Interviewer: The site has an aspartate lodged among alanine, leucine and isoleucine side chains, a negative charge on an otherwise oily patch. It belongs to a transposase zinc-ribbon domain-containing protein from Lactobacillaceae, possibly just one domain of it.

The target sequence is: MKLIEDYPKLNIKRLELSKYYQPSSVTWHDKSIAIATTSPNYGGVRHWLVCPVCQQRRTALYYVSHSVTCRQCGNLYYTYQDNKANRDIICKALALDIQLNKQLRAINPVECNILPPNYIGYINVSKPKGMHWTTYERKLGKVHQLIDELSTILGVYKRLRKQHGNEIAKQLDKAQGRIYTA

The starting design, a 71-residue minibinder, is: HRLSRREKRRAWRRAYAALEHRLHEAIDRVLARAERRGLDVSDPGVIGAWLIALHQFVPDLERARREIDRA

Structure prediction before any mutation:
């Protein structure tokens, strides 16, 4: 199975086309690639790469086995994210979110019924009537601990995404080929 | 009209991969927005936005996972 992430990619956005700069074609990996233009109702001029194989309008083309093709013609598949580390990070975050919501509800269930926690980025609850301040502060301390764990996980995710992007960029620089406008 | 078990499993694996890709892009946008605002991953608003992105995709991801396992 050929995974899309393993192949050099030319995205239409990389050409930085406009109504003032729109060549009819470009050359990438020694292949001439036509550029199609459409006039959509919602934002001026839209540009497309034309797949040299199927002639369909595409936003991206790929360099596959010495040919330039679209995803479909190259038989490329999106990476099913079977990466255990990424799945473990997402699963840990979801488990912590479940615990976070349980802790917030344990503090103030009435407020959680009116405004669910973390809705529109809100992660807090007020002290309910009848709860001692020391009890509220202790329970809220656990909420803050869960938020700190989520922050750590997001930080690990951010680092992993940066490392992956840097490796792809290095591979693209090596195999990218010169873009030459007609 | 009726898909085989193998065909259903393959379709759901493709759906799962597409959902996961879009989730990663959504999270990358949360992180990019935070960076432009001078906020880091410890900001409660950044965490809240991250959890909103996860919640947008979790039901569909869980359904796709279940359908893969059933097939």
């Amino acid at each position: 199975m050929k995974l899309i992430e393993d192949y050099p990619k030319l995205n239409i956005k990389r050409l930085e086309l406009s109504k003032y700069y729109q060549p009819s074609s470009v050359t990438w990996h020694d292949k001439s690639i036509a550029i199609a233009t459409t006039s959509p109702n919602y934002g001026g001029v839209r540009h497309w790469l034309v797949c040299p194989v199927c002639q369909q309008r595409r936003t991206a083309l790929y360099y596959v086995s010495h040919s330039v093709t679209c995803r479909q013609c190259g038989n490329l598949y999106y990476t099913y994210q079977d990466n255990k580390a990424n799945r473990d990070i997402i699963c840990k975050a979801l488990a912590l979110d479940i615990q976070l919501n349980k802790q917030l509800r344990a503090i103030n269930p009435v407020e959680c019924n009116i405004l669910p926690p973390n809705y529109i980025g809100y992660i807090n609850v007020s002290k309910p009537k009848g709860m001692h301040w020391t009890t509220y502060e202790r329970k809220l301390g656990k909420v803050h601990q869960l938020i700190d764990e989520l922050s750590t996980i997001l930080g690990v995710y951010k680092r992993l995404r940066k490392q992956h992007g840097n490796e792809i960029a290095k591979q693209l620089d090596k195999a990218q080929g010169r873009i030459y406008t007609a | 009209h009726r898909l085989s078990r193998r065909e259903k499993r393959r379709a759901w694996r493709r759906a799962y991969a597409a959902l996961e890709h879009r989730l990663h892009e959504a999270i990358d946008r949360v992180l990019a927005r935070a960076e432009r605002r001078g906020l880091d991953v410890s900001d409660p608003g950044v965490i809240g936005a991250w959890l909103i992105a996860l919640h947008q995709f979790v039901p569909d991801l869980e359904r796709a996972r279940r359908e893969i396992d059933r097939a």

How do the two meet?

Designer: Every structure and every effect on binding here is a computer prediction, and none is a measurement. That aspartate, Asp97, hydrogen bonds to His55 in the binder's second helix, while nearby Trp50 lies against the target's Ala93 and Leu154. The binder's first helix runs past the target's Tyr157 and Arg161. Each step alters the template, meaning the best design so far.

Interviewer: What does H55R do?

Designer: It is predicted to be helpful and becomes the template. The hydrogen bond to the target's Asp97 gives way to a salt bridge. Arginine is longer than histidine and reliably positive, which probably suits that carboxylate better.

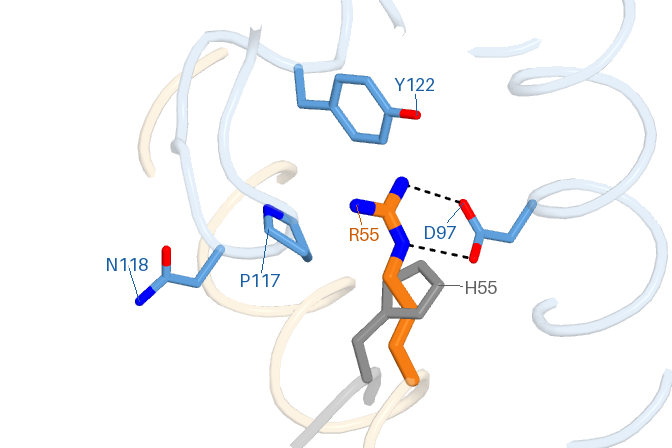
H55R near the target's Asp97 and Tyr122, with the old side chain gray, the new one orange and target residues blue. Dashes in these pictures mark polar contacts in a single prediction; a bond that most other predictions lack is treated as absent in the text.

Interviewer: And W50F/L51V, in the same helix?

Designer: Predicted affinity rises, so both replacements are kept. Phe50 holds on to the target's Ala93 and Leu154 but gives up Leu150 and Ile153, and Val51 only grazes Asp97 and Leu150, where leucine rested firmly. The binder's Leu54 and Phe57 now reach the target's Ala93 and Leu94. Smaller side chains may let the helix settle closer, though neither can be credited alone.

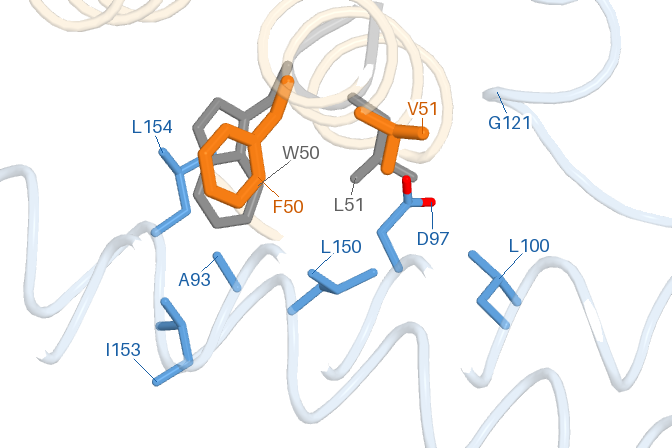
W50F/L51V beside the target's Ala93, Asp97, Leu150 and Leu154.

Interviewer: What about Y16A/L31K, in the first helix?

Designer: A large predicted loss, with no reliable placement of the binder. In the template, Leu31 nestles against the target's Leu154, Tyr157 and Lys158, so a lysine there would bring charge into hydrophobic packing, next to another lysine. The binder's Tyr16 has no lasting target contact, but its replacement could also be responsible.

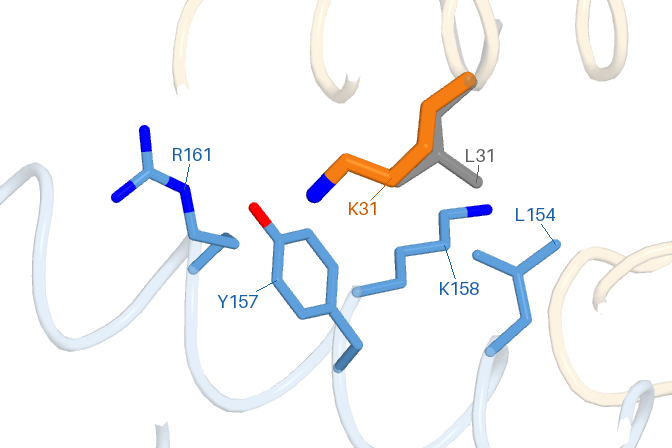
L31K overlaid on the template's pose, with the target's Leu154, Tyr157 and Lys158.

Interviewer: How does V51T/F57Y compare?

Designer: It scores below the template. Each replacement introduces a hydroxyl, and the binder shifts. Thr51 leans on the target's Asp97, while Tyr57 loses the contact phenylalanine had with the target's Leu94. Added polarity may sit poorly on this oily surface.

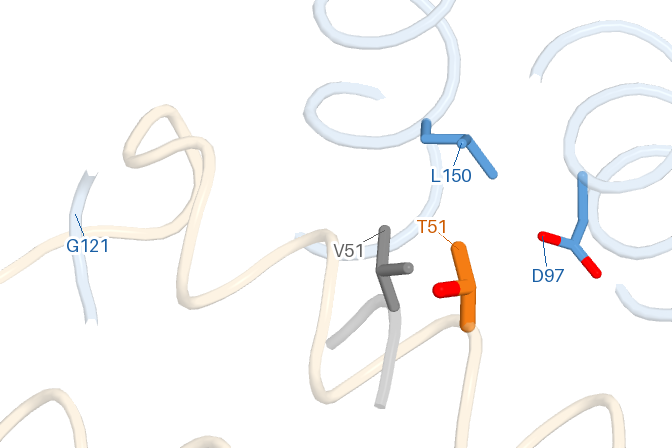
V51T with the target's Asp97, Gly121 and Leu150.

Interviewer: P44L/P59R takes out two prolines. What happens?

Designer: The predicted effect is positive, and this is the new template. Neither proline had a steady hold on the target. Leu44 now brushes the target's Ile123 and Ile147, and Arg59 its Pro117 and Asn118. Such light contacts explain little, so part of the gain may come from a more regular second helix, since proline cannot donate a backbone hydrogen bond.

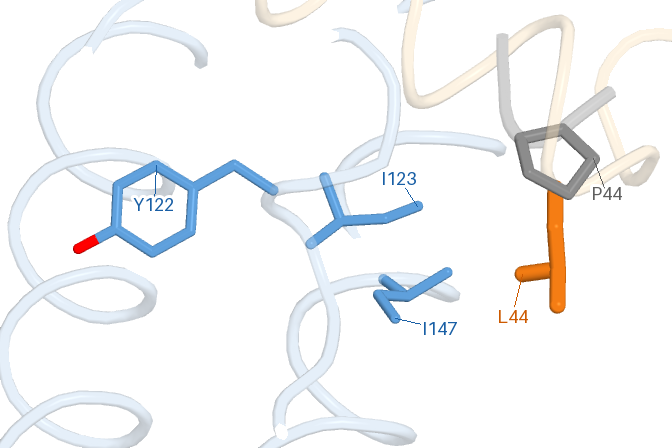
P44L near the target's Tyr122, Ile123 and Ile147.

Interviewer: What comes of D28R/F50L?

Designer: Predicted affinity falls sharply, and no trustworthy complex emerges. The binder's Asp28 forms a salt bridge with the target's Arg161, so an arginine would put like charges together. Leucine also removes the ring lying on the target's Ala93 and Leu154. Either could be the cause.

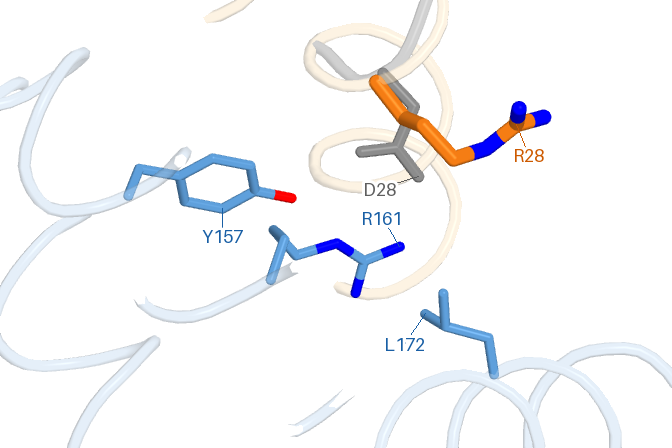
D28R overlaid on the template's pose, near the target's Tyr157 and Arg161.

Interviewer: And Y16F, which removes only a hydroxyl?

Designer: It is predicted to be very harmful, and the binder takes up a different pose. Tyr16 merely skims the target's Arg87, and Phe16 has no stable contact. The contacts do not explain a loss this large, but it cautions against blaming Lys31 alone for the Y16A/L31K result.

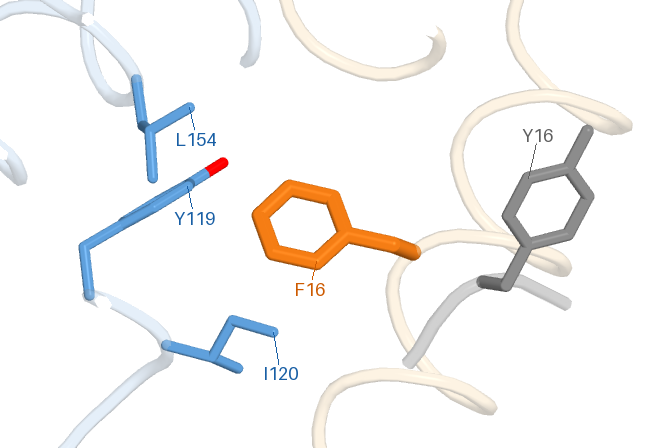
Y16F with the old binder laid onto the new pose, showing the target's Tyr119, Ile120 and Leu154.

Interviewer: What does H21Y bring?

Designer: It is predicted to be harmless, with no real gain, so the template stays. His21 has no consistent partner at this stage, whereas tyrosine reaches the target's Tyr78. That contact at the rim apparently adds little.

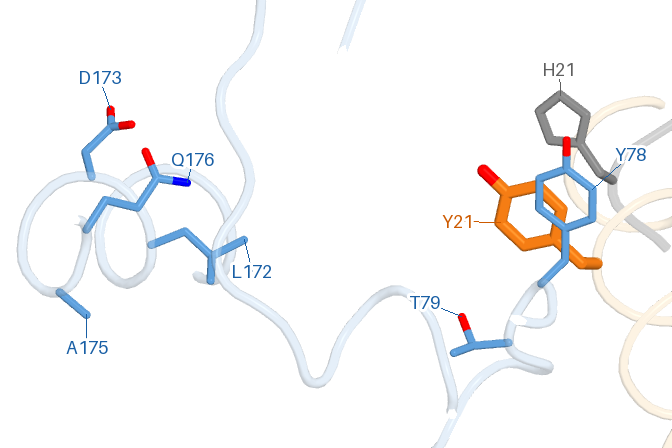
H21Y near the target's Tyr78, Thr79 and Leu172.

Interviewer: How does R13A/V58P fare?

Designer: It scores far below the template. Position 13 has no steady target contact with either side chain, and Pro58 still meets the target's Leu94, as valine did. But the pose moves, and the binder's Arg55 loses the hydrogen bond it makes in the template to the target's Asn101. A proline one turn away plausibly distorts the helix, though R13A may contribute.

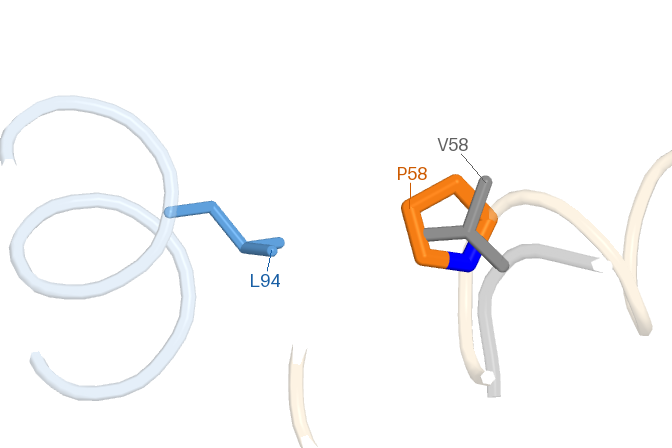
V58P with the old binder laid onto the new pose, beside the target's Leu94.

Interviewer: What about H24Y/R59H?

Designer: Predicted affinity is about level, and neither is kept. His24 touches the target's Asn86 and hydrogen bonds to Tyr157. Tyrosine extends the packing to the target's Tyr80 and Ile90 but drops that bond, and the binder's Asp28 bonds to Tyr157 instead. His59 loses arginine's faint contact with the target's Pro117 and Asn118. Gains and losses may simply cancel.

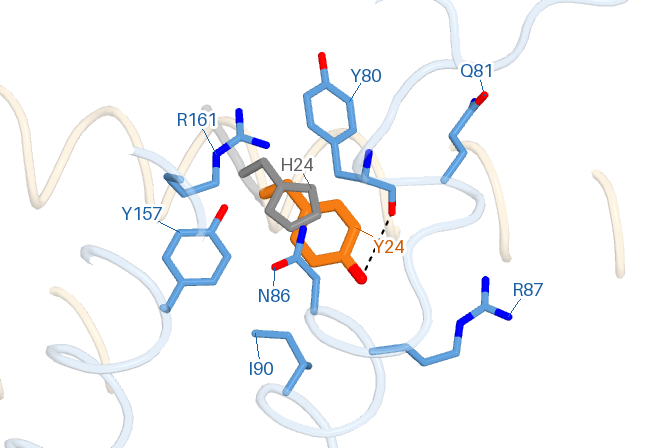
H24Y among the target's Tyr80, Asn86, Ile90 and Tyr157.

Interviewer: And F50M/R55Q?

Designer: The predicted effect is strongly negative, leaving the binder's position uncertain. In the template, Arg55 pairs with the target's Asp97 and hydrogen bonds to Asn101 and the backbone of Tyr122. Glutamine is shorter and neutral, so it cannot form the salt bridge. Methionine meanwhile swaps a rigid ring for a flexible chain over the target's Ala93 and Leu154. Both may matter.

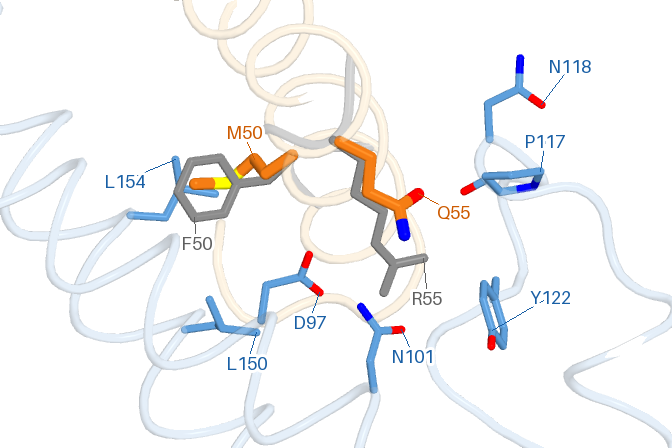
F50M/R55Q overlaid on the template's pose, with the target's Asp97, Asn101, Tyr122 and Leu154.

Interviewer: What happens with D28Y?

Designer: It is predicted to be neutral, and Asp28 stays. The salt bridge to the target's Arg161 is replaced by a ring resting on Arg161 and Tyr157. The binder's Glu20 and His24 lose polar links to the target's Arg87 and Tyr157, but both gain contact with Ile90. The bridge to Arg161 thus seems dispensable when packing takes its place.

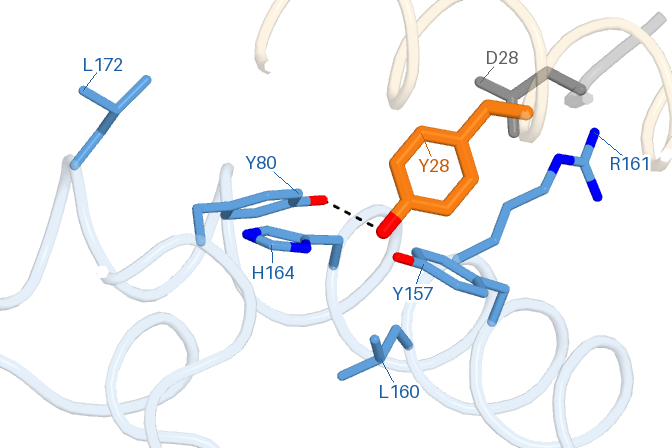
D28Y beside the target's Tyr157 and Arg161.

Interviewer: What is the effect of F50R?

Designer: A large predicted loss, with no dependable binding arrangement. Phe50 covers the target's Ala93 and Leu154, which offer a charge nothing to pair with. This replacement comes alone, so it shows the position's sensitivity directly. It fits a preference for an aromatic ring, although leucine and methionine appear only alongside other replacements.

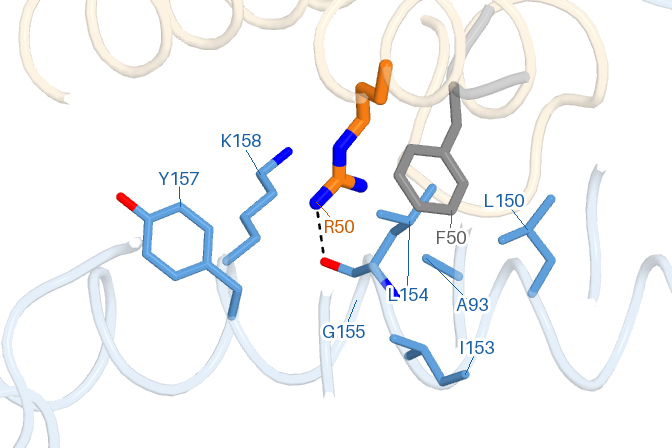
F50R near the target's Ala93, Leu150, Ile153 and Leu154.

Interviewer: And I52A?

Designer: That is a predicted gain, and it joins the template. Ile52 lay against the target's loop at Asn118, Tyr119 and Ile120, and alanine keeps only Ile120. The binder shifts, Arg55 gains a hydrogen bond to the backbone of the target's Ile120, and Arg59 settles against that same residue. The bulkier side chain probably kept the loop from fitting against these neighbors.

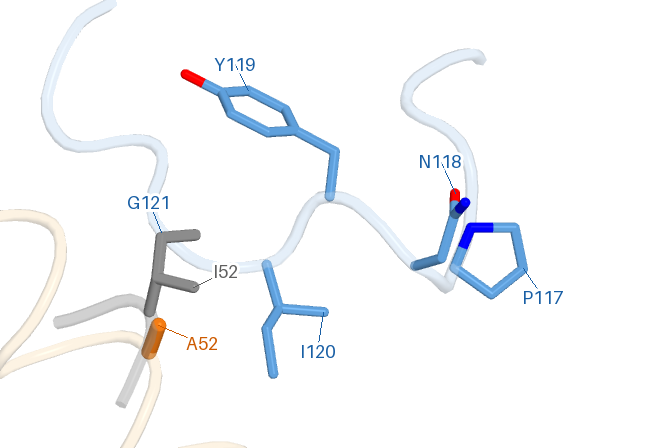
I52A beside the target's loop from Pro117 to Gly121.

Interviewer: How about H21F/D28E?

Designer: Predicted affinity falls. In this template, His21 lies against the target's Tyr80 and hydrogen bonds to it. Phenylalanine touches Tyr78 and Tyr80 but cannot make the bond, while Glu28 preserves the salt bridge to the target's Arg161. The lost bond is a plausible cause, though the longer acid may also cost something.

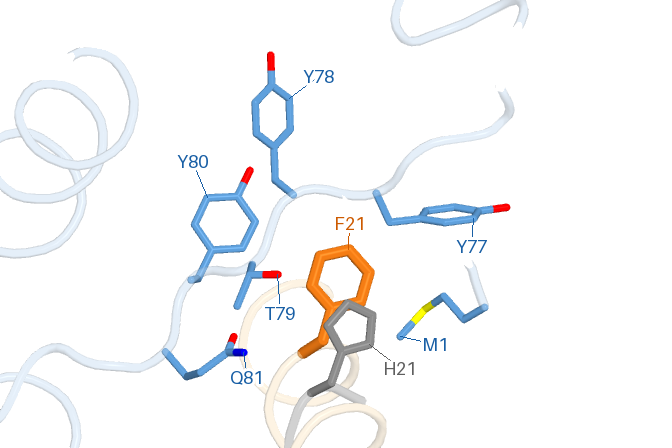
H21F near the target's Tyr78 and Tyr80.

Interviewer: And H21F/R55V?

Designer: The pair is predicted to be severely harmful. Val55 makes only glancing contact with the target's Leu94 and Asp97, forfeiting arginine's salt bridge and its hydrogen bonds to Asn101 and the loop backbone. The binder shifts, and Phe21 leaves the target's Tyr80 for Leu172. Since H21F also figures in the milder loss with D28E, losing Arg55 likely accounts for the extra damage.

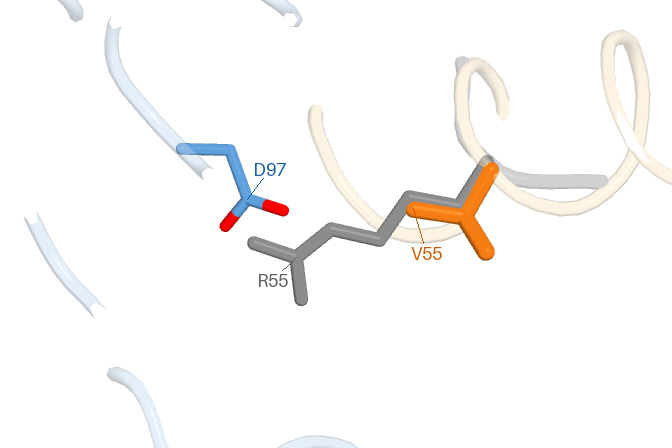
R55V with the old binder laid onto the new pose, beside the target's Asp97.

Interviewer: What does G48A do?

Designer: It scores below the template. Gly48 sits lightly against the target's Gly121 and Ile123, whereas alanine skirts Ile114, Leu115 and Pro116 in a shifted pose. The binder's Ile47 and Val51 lose the target's Ile123, and Ala52 loses Ile120. Despite new contacts for the binder's Leu44 and Ile47, even a methyl group seems to crowd the loop.

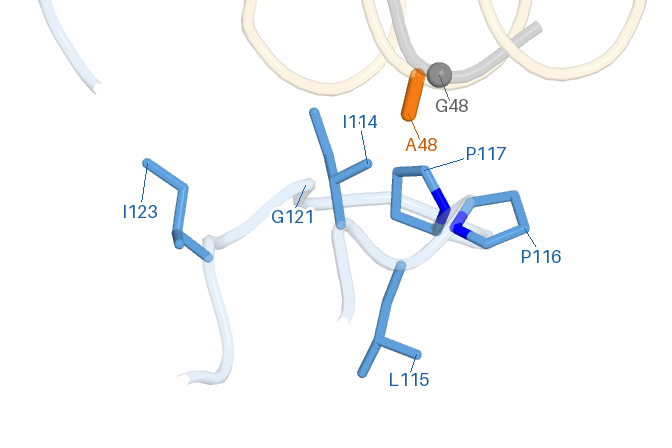
G48A near the target's Leu115, Pro116, Gly121 and Ile123.

Interviewer: Which design comes out best overall?

Designer: The one carrying P44L/W50F/L51V/I52A/H55R/P59R. It scores far above the start, and its interface is predicted with confidence.

Its sequence is: HRLSRREKRRAWRRAYAALEHRLHEAIDRVLARAERRGLDVSDLGVIGAFVAALRQFVRDLERARREIDRA

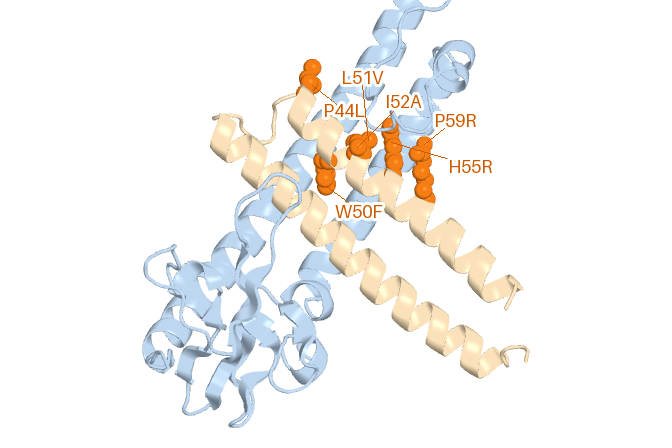
The final complex, with the target pale blue, the binder pale orange and side chains that differ from the start as orange spheres.

Interviewer: So what does this target want from a binder?

Designer: The predictions favor arginine at binder position 55, pairing with the target's Asp97 and bonding to Asn101 and the backbone of Ile120 and Tyr122. They favor an aromatic ring at 50 over the target's Ala93 and Leu154, with the binder's Leu54 and Phe57 covering Leu94. Facing the target's loop, small residues do best: glycine at 48 and alanine at 52. The binder's Leu44, Ile47 and Val51 supply hydrophobic contact with the target's Ile123, and Arg59 bonds to the backbone of its Pro117.

On the first helix, the favored design keeps Leu31 against the target's Leu154, His21 bonded to Tyr80 and His24 bonded to Tyr157. There is some latitude here, since tyrosine can stand in for the binder's Asp28 opposite Arg161. The binder's Tyr16 is best retained, for reasons the contacts leave unclear.

The predictions argue most clearly against a charge at 50, added bulk at 48 or 52, and a short neutral side chain at 55. Less certainly, because these replacements come in pairs, they disfavor proline within the second helix, hydroxyls at 51 and 57, and positive charge at 28 or 31.